A lone cysteine, set among leucine and isoleucine side chains, marks the binding site on this target, a DUF6285 domain-containing protein from Alphaproteobacteria.

Target sequence: MGQRGRDVGRAADDRPARVRNRSRPRRPPGAGPVITHPKAEELTEAVAAWIEQIRPGLDPRNAFLARVAANALAAVTRELKQGPHAETAAQKRMAGLLGHGGPFEELNAELCERIRSGEFDVATPGLLEALRANTMEQLAIDQPSYRHEV

Starting design, a 92-residue minibinder: DRDRDRDRDRERALEFYLLFRLLLMLLGDDYARRRFFPQFDPEDDALRVIYVDPDGPPPPPFDADDDYSDPDGGIFIFTLTEEDLLELIAAA

The predicted pose of the binder on its target:
Amino acid sequence: MGQRGRDVGRAADDRPARVRNRSRPRRPPGAGPVITHPKAEELTEAVAAWIEQIRPGLDPRNAFLARVAANALAAVTRELKQGPHAETAAQKRMAGLLGHGGPFEELNAELCERIRSGEFDVATPGLLEALRANTMEQLAIDQPSYRHEV
Amino acid sequence: DRDRDRDRDRERALEFYLLFRLLLMLLGDDYARRRFFPQFDPEDDALRVIYVDPDGPPPPPFDADDDYSDPDGGIFIFTLTEEDLLELIAAA
């Protein structure tokens, strides 16, 4: 079953003198499991929500920056959830274009160089399709469709 | 108020993202791999880009002092219109 990590306080009501290395058996009965941490995506969601809570009270410059920051955190949240799949898909598309596999960063660097040199251009079979697909997945992480009326 | 505005904004956002990705690829691998977090703003019809680098501001051709500059935190924000993107692509 899923693991839950949490900070469990060790507050002791009566602290003894500074006797090092003596056991302290005052641990409360039924102390919970070792601390669970929020997942990174849960933390980024919480900070973004706080930013949205304070944003109406900010002056116009800071309200603009807060909007940008909240959107960035939402994108980080989606990247943490969807990024590994999107990266794997992008690697596969680039490997098909380049004719060999490799780590994402090496494939991306080689693709960039072939575009810079003109070896790859709009007529290169599959290039536009792969770029569009990679970009659509990035956009879905950064700015997904929104259905709610606000 | 349904999906029309979202679909239009998404299509425009894709256009900006493609132009920005092409620009970074033309500038080189170091630009293409990291440190840029673009956000399309439909009200301004422009791309806001957060650049995060504790070692310094975004390199040329980007304007480090455009919208926001925190050199100590390594956070910079600049804005690119479609005209800006096309001009930069043509120069690259």

Every structure and every change in binding described here is computed, with nothing measured. At the start, the binder's first helix lies along the target's helical surface from C112 to D142, while its strands and a loop reach the target around F64 and V68. Each trial edits one binder residue in the best design so far and is judged against that design.

Trial 1 makes A13→G, and predicted affinity falls. The alanine, in the first helix, rests against target L139, and the glycine variant cannot be placed reliably on the target. Glycine removes the methyl group and makes a helix more flexible, and either effect could contribute.

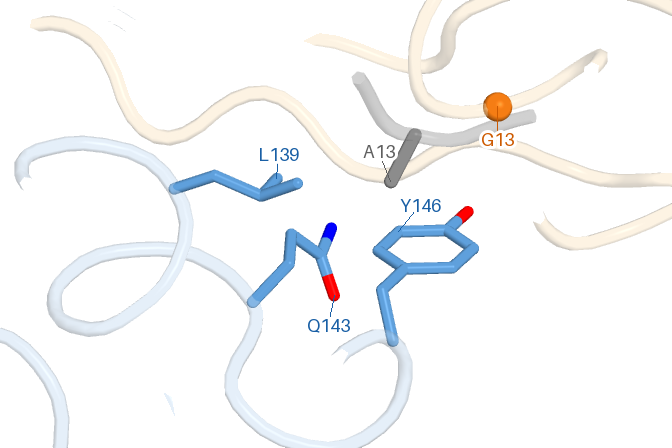
A13→G beside target L139, Q143 and Y146, with the old side chain in gray, the new one in orange and target residues in blue. The close-ups each come from a single predicted structure, whose polar contacts are dashed; a bond that most other predictions lack is treated as absent in the text.

Trial 2 makes R21→N, and predicted affinity rises. In the first helix, the arginine only grazes target N108 and T135, whereas asparagine hydrogen-bonds to target T135 and Q138. A short amide seems to suit these polar neighbours. The binder shifts, losing its backbone hydrogen bonds to target R116 and a contact with target A109. The edit is carried forward.

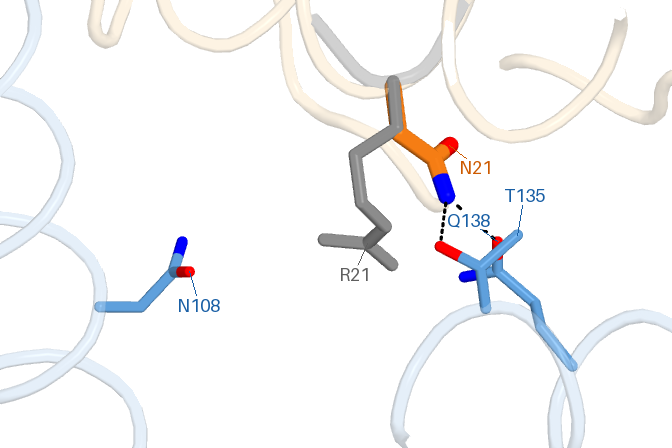
R21→N with target N108, T135 and Q138.

In trial 3, F40→Q, predicted affinity decreases sharply. This first-strand phenylalanine lies against target Y146 and forms a backbone hydrogen bond to target Q143. With glutamine, no dependable binding arrangement emerges, suggesting that the aromatic packing helps hold the strand in place.

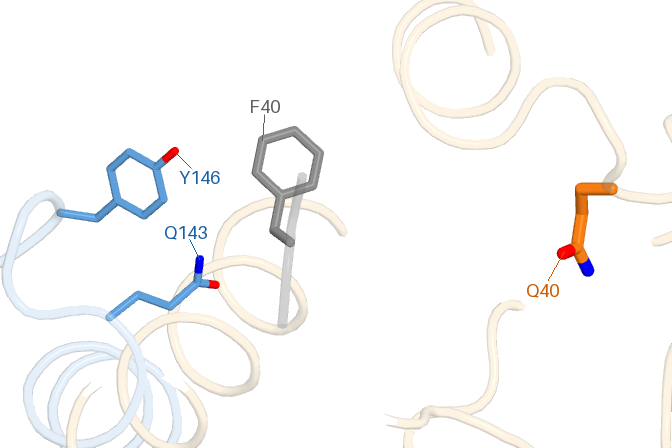
F40→Q laid onto the earlier design's pose, near target Q143 and Y146.

Trial 4, R33→T, leaves predicted affinity about level. The arginine in the second helix merely brushes target Q138, and threonine makes no lasting contact, so there is probably little to lose here. The binder shifts, giving up a hydrogen bond to target D142 and packing against target A72. The edit is not kept.

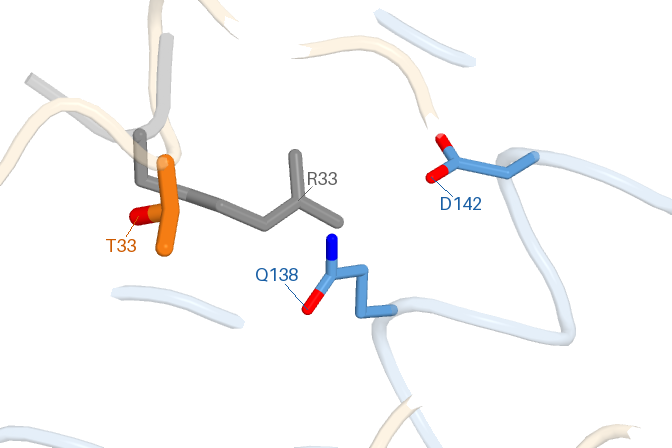
R33→T near target Q138 and D142.

Trial 5, A13→L, underperforms in silico. Leucine retains alanine's contacts with target L139 and Y146 and adds target Q143. The binder moves, gaining a salt bridge to target E79 but losing the hydrogen bond from its Y17 to target D142, among other exchanges. The extra bulk may push the helix out of its preferred position.

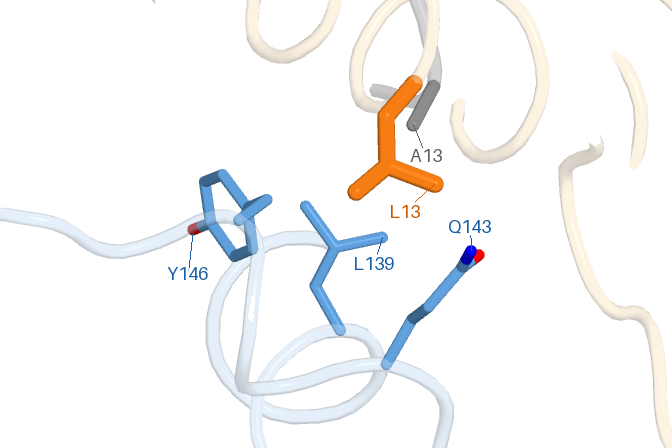
A13→L with target L139, Q143 and Y146.

With A13→F in trial 6, predicted affinity falls steeply. Where alanine fits against target L139 and Y146, phenylalanine leaves the binder without a reliable placement. Together with glycine and leucine, this points to a position that benefits from a methyl group and has little room for more.

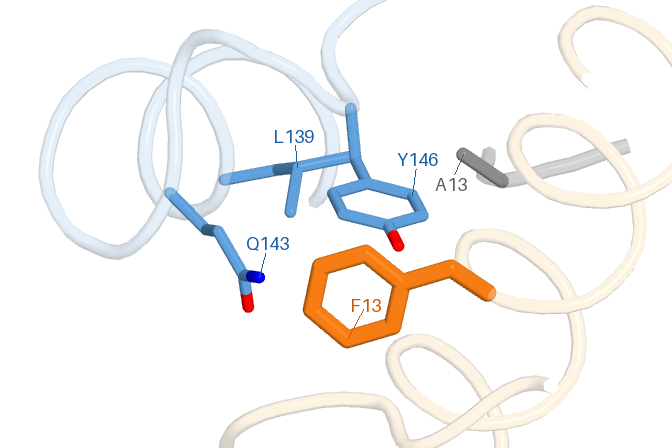
A13→F alongside target L139, Q143 and Y146.

Trial 7, F40→A, is expected to hurt considerably. The ring that meets target Y146 is gone, and the modelled complex becomes uncertain. Both alanine and glutamine could in principle make the backbone hydrogen bond to target Q143, so the phenylalanine side chain is the likely requirement.

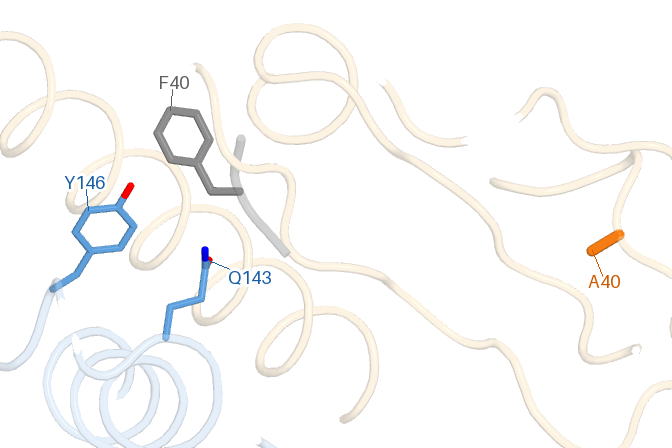
F40→A overlaid on the earlier design's pose, with target Q143 and Y146.

Trial 8 makes R48→Q, and predicted affinity increases greatly. The second-strand arginine leans on target F64, while glutamine has no persistent partner. The binder repositions: its L26 and L27 regain backbone hydrogen bonds to target R116 and its D29 returns to target A109, although its A13 and Y17 lose some contacts. In the starting design the arginine sits close to target R67, so relief of charge repulsion is one possible reason. The edit joins R21→N in the best design so far.

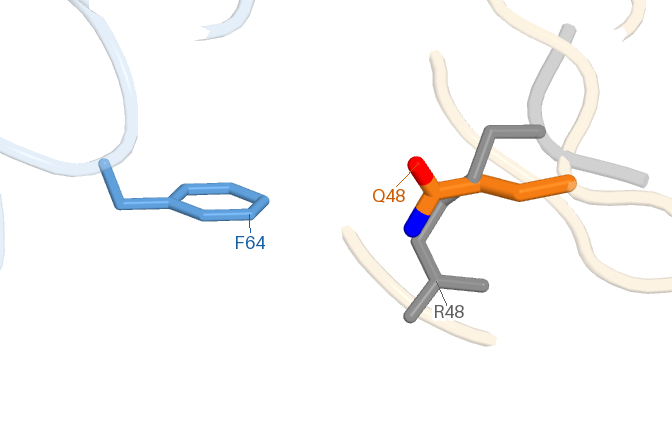
R48→Q next to target F64.

In trial 9, G56→K, predicted affinity decreases. Neither residue at this loop position stays in touch with the target. Elsewhere, binder Y68 leaves target L65 and the first helix gains some packing. These changes do not clearly explain the result.

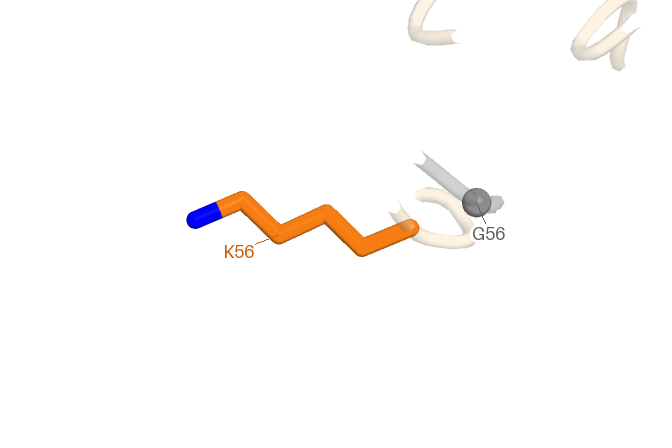
G56→K, with no target residue close enough to draw.

Trial 10, L14→A, underperforms by a wide margin in silico. From the first helix, leucine nestles among target R132, T135, M136 and H148, whereas alanine hardly reaches that surface. Binder L18 also loses target T135, and binder R35 loses its salt bridge to target D142. New packing by binder A13 and Y17 apparently cannot replace the missing hydrophobic bulk.

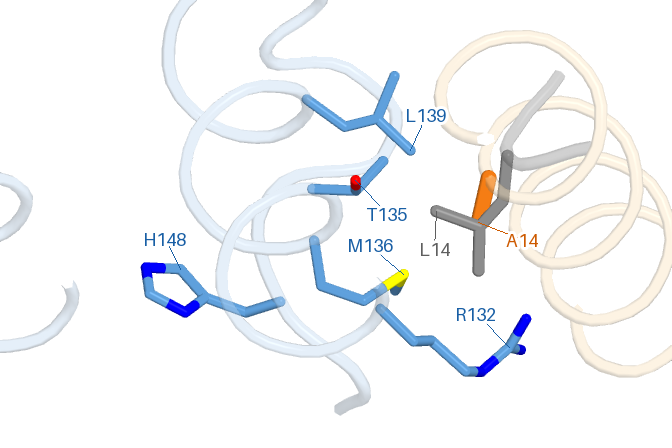
L14→A among target R132, T135, M136, L139 and H148.

Trial 11 makes Y17→I, and predicted affinity falls a long way. The tyrosine, one helical turn further along, covers target L139 and D142 and hydrogen-bonds to target Q143. Isoleucine touches target T135 instead, and binder N21 loses its hydrogen bond to that residue. A shorter, branched side chain probably cannot span the surface that the ring covers.

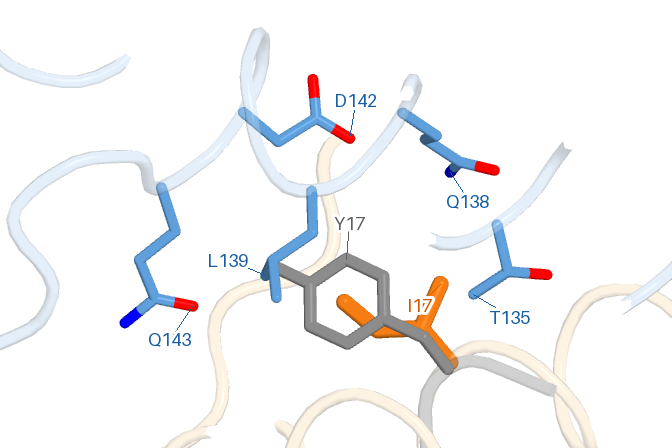
Y17→I with target T135, Q138, L139, D142 and Q143.

Trial 12, R35→Y, is expected to hurt badly. This loop arginine forms salt bridges with target E79 and D142, and tyrosine finds no stable contact. The binder shifts and its R33 pairs with target D142 instead. A neutral ring appears to be a poor substitute for a positive charge between these acidic side chains.

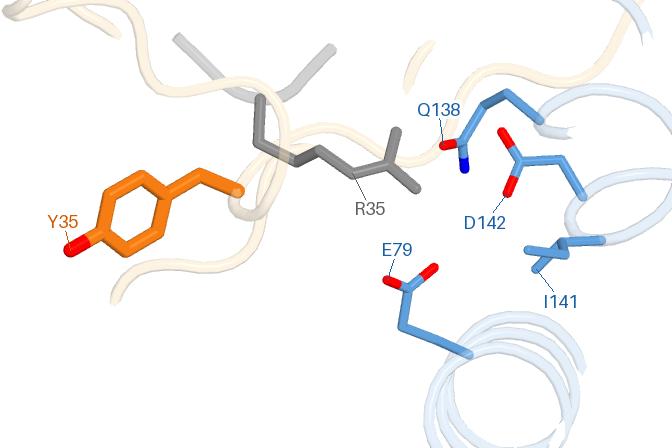
R35→Y near target E79, Q138, I141 and D142.

With P61→H in trial 13, predicted affinity decreases markedly. This loop position has no consistent target contact before or after, yet binder L27, D29 and R35 lose their links to target R116, A109 and E79, respectively. Proline's rigidity may support the binder's shape, but no direct contact accounts for the loss.

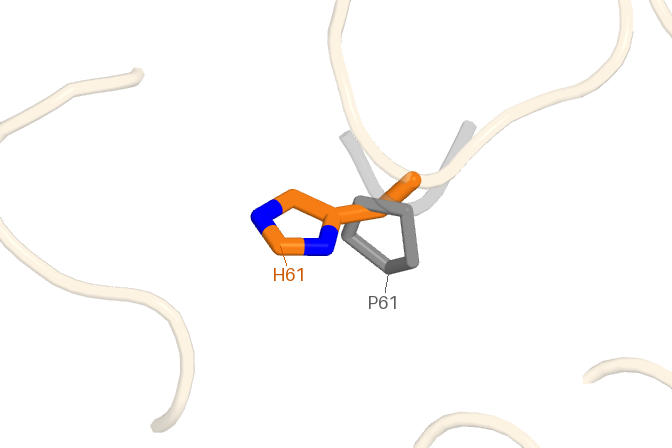
P61→H, with no target residue near enough to be shown.

Trial 14, F37→H, strongly underperforms in silico. The first-strand phenylalanine sits against target A75, a contact that histidine does not maintain. Nearby, binder R35 loses its salt bridges and binder Q39 loses a hydrogen bond to the backbone of target D142. The larger, less polar ring probably suits this nonpolar patch and steadies its neighbours.

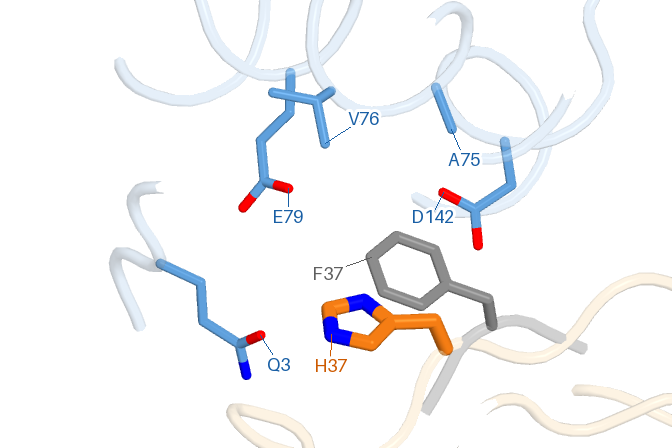
F37→H with target A75, V76, E79 and D142.

Trial 15 makes I50→T, and predicted affinity falls. Both side chains reach target V68 from the second strand, and binder F37 adds a contact with target A72. No lost contact explains the decline, though a smaller, more polar side chain is plausibly a poorer partner for valine.

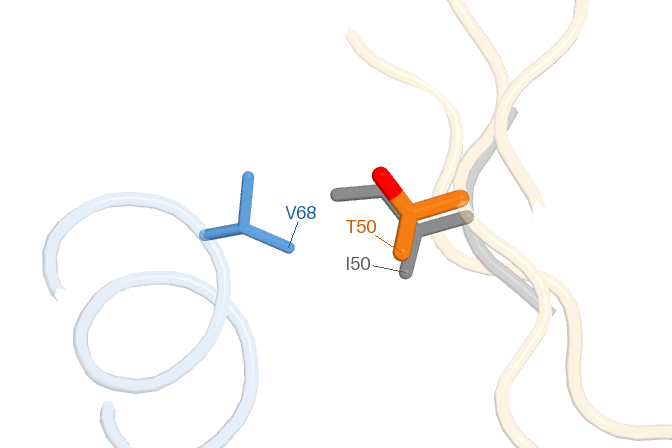
I50→T beside target V68.

Trial 16, P38→V, is expected to hurt. Either residue in the first strand only skims target D142 and Q143, with valine also grazing target Q138. Further away, binder L26 comes off target I115, and the backbone hydrogen bonding to target R116 passes from binder L26 and L27 to binder M25. The cost may therefore be indirect, through the seating of the first helix.

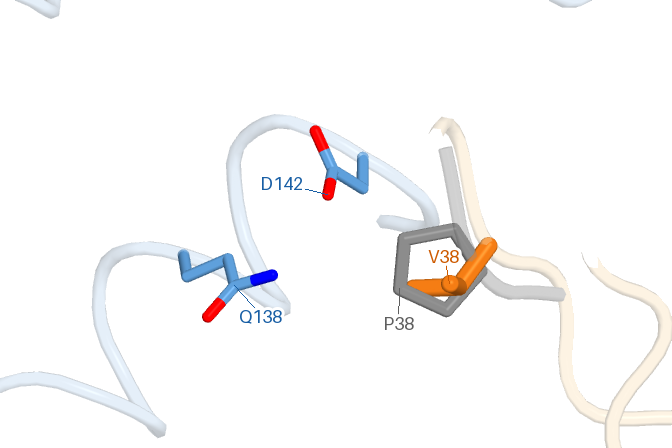
P38→V near target Q138 and D142.

Trial 17, Y17→F, outperforms the best design so far in silico. Phenylalanine keeps the packing against target L139 and D142 while giving up the hydrogen bond to target Q143. In a binder loop, S69 gains a backbone hydrogen bond to target R61, and binder D70 replaces binder Y68 against target L65. Considered alongside isoleucine, this suggests that the ring matters and the hydroxyl is dispensable. The edit is kept.

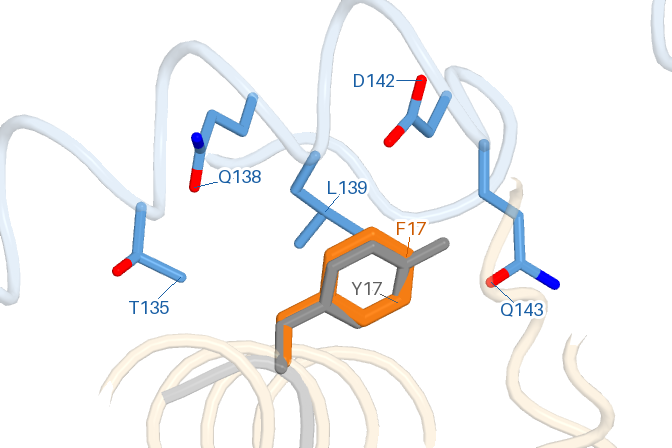
Y17→F with target T135, Q138, L139, D142 and Q143.

In trial 18, M25→E, predicted affinity falls sharply. Near the end of the first helix, methionine lies among target L111, C112, I115 and L131. The glutamate variant has no trustworthy placement, probably because burying a charge among these nonpolar side chains is costly.

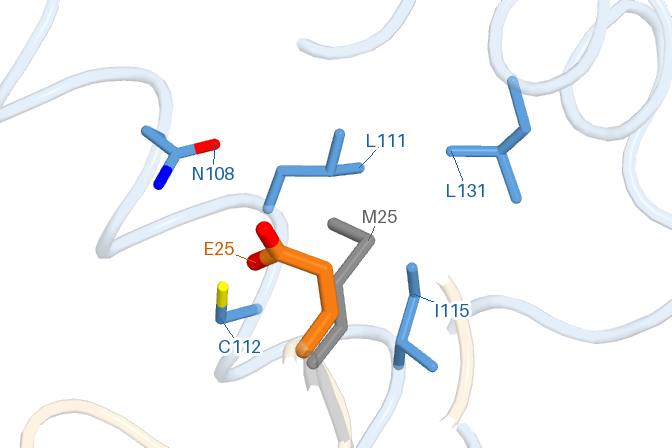
M25→E laid onto the earlier design's pose, with target N108, L111, C112, I115 and L131.

The best design overall comes from trial 17 and carries R21→N/R48→Q/Y17→F. Its predicted affinity is far higher than that of the starting design, and its interface is modelled with confidence.

Final sequence: DRDRDRDRDRERALEFFLLFNLLLMLLGDDYARRRFFPQFDPEDDALQVIYVDPDGPPPPPFDADDDYSDPDGGIFIFTLTEEDLLELIAAA

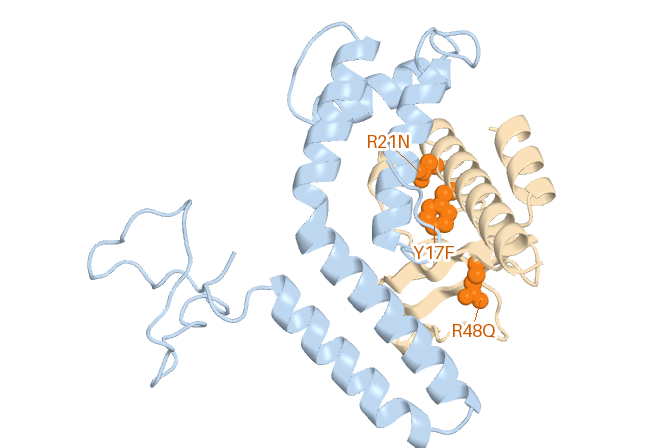
The whole final complex, with the target in pale blue, the binder in pale orange and the side chains that differ from the start as orange spheres.

Against this target, the predictions favor a binder whose first helix presents a closely fitted, mostly hydrophobic face. That means alanine at 13 beside target L139 and Y146, leucine at 14 against target T135 and M136, phenylalanine at 17 over target L139 and D142, and methionine at 25 in the patch around target C112. Within that face, asparagine at 21 supplies hydrogen bonds to target T135 and Q138.

Beyond the helix, they favor arginine at binder position 35 between target E79 and D142, phenylalanines at 37 and 40 against target A75 and Y146, and isoleucine at 50 against target V68. Neutral glutamine is preferred to arginine at binder position 48, even though it makes no lasting contact.

The predictions argue against glycine or bulk at binder position 13, trimming the side chain at 14, losing the ring at 17, placing an acid at 25, removing the charge at 35, and using smaller or more polar residues at 37, 40 and 50. They also favor keeping binder P38, G56 and P61, which touch the target little or not at all, yet where each replacement tried lowers predicted affinity.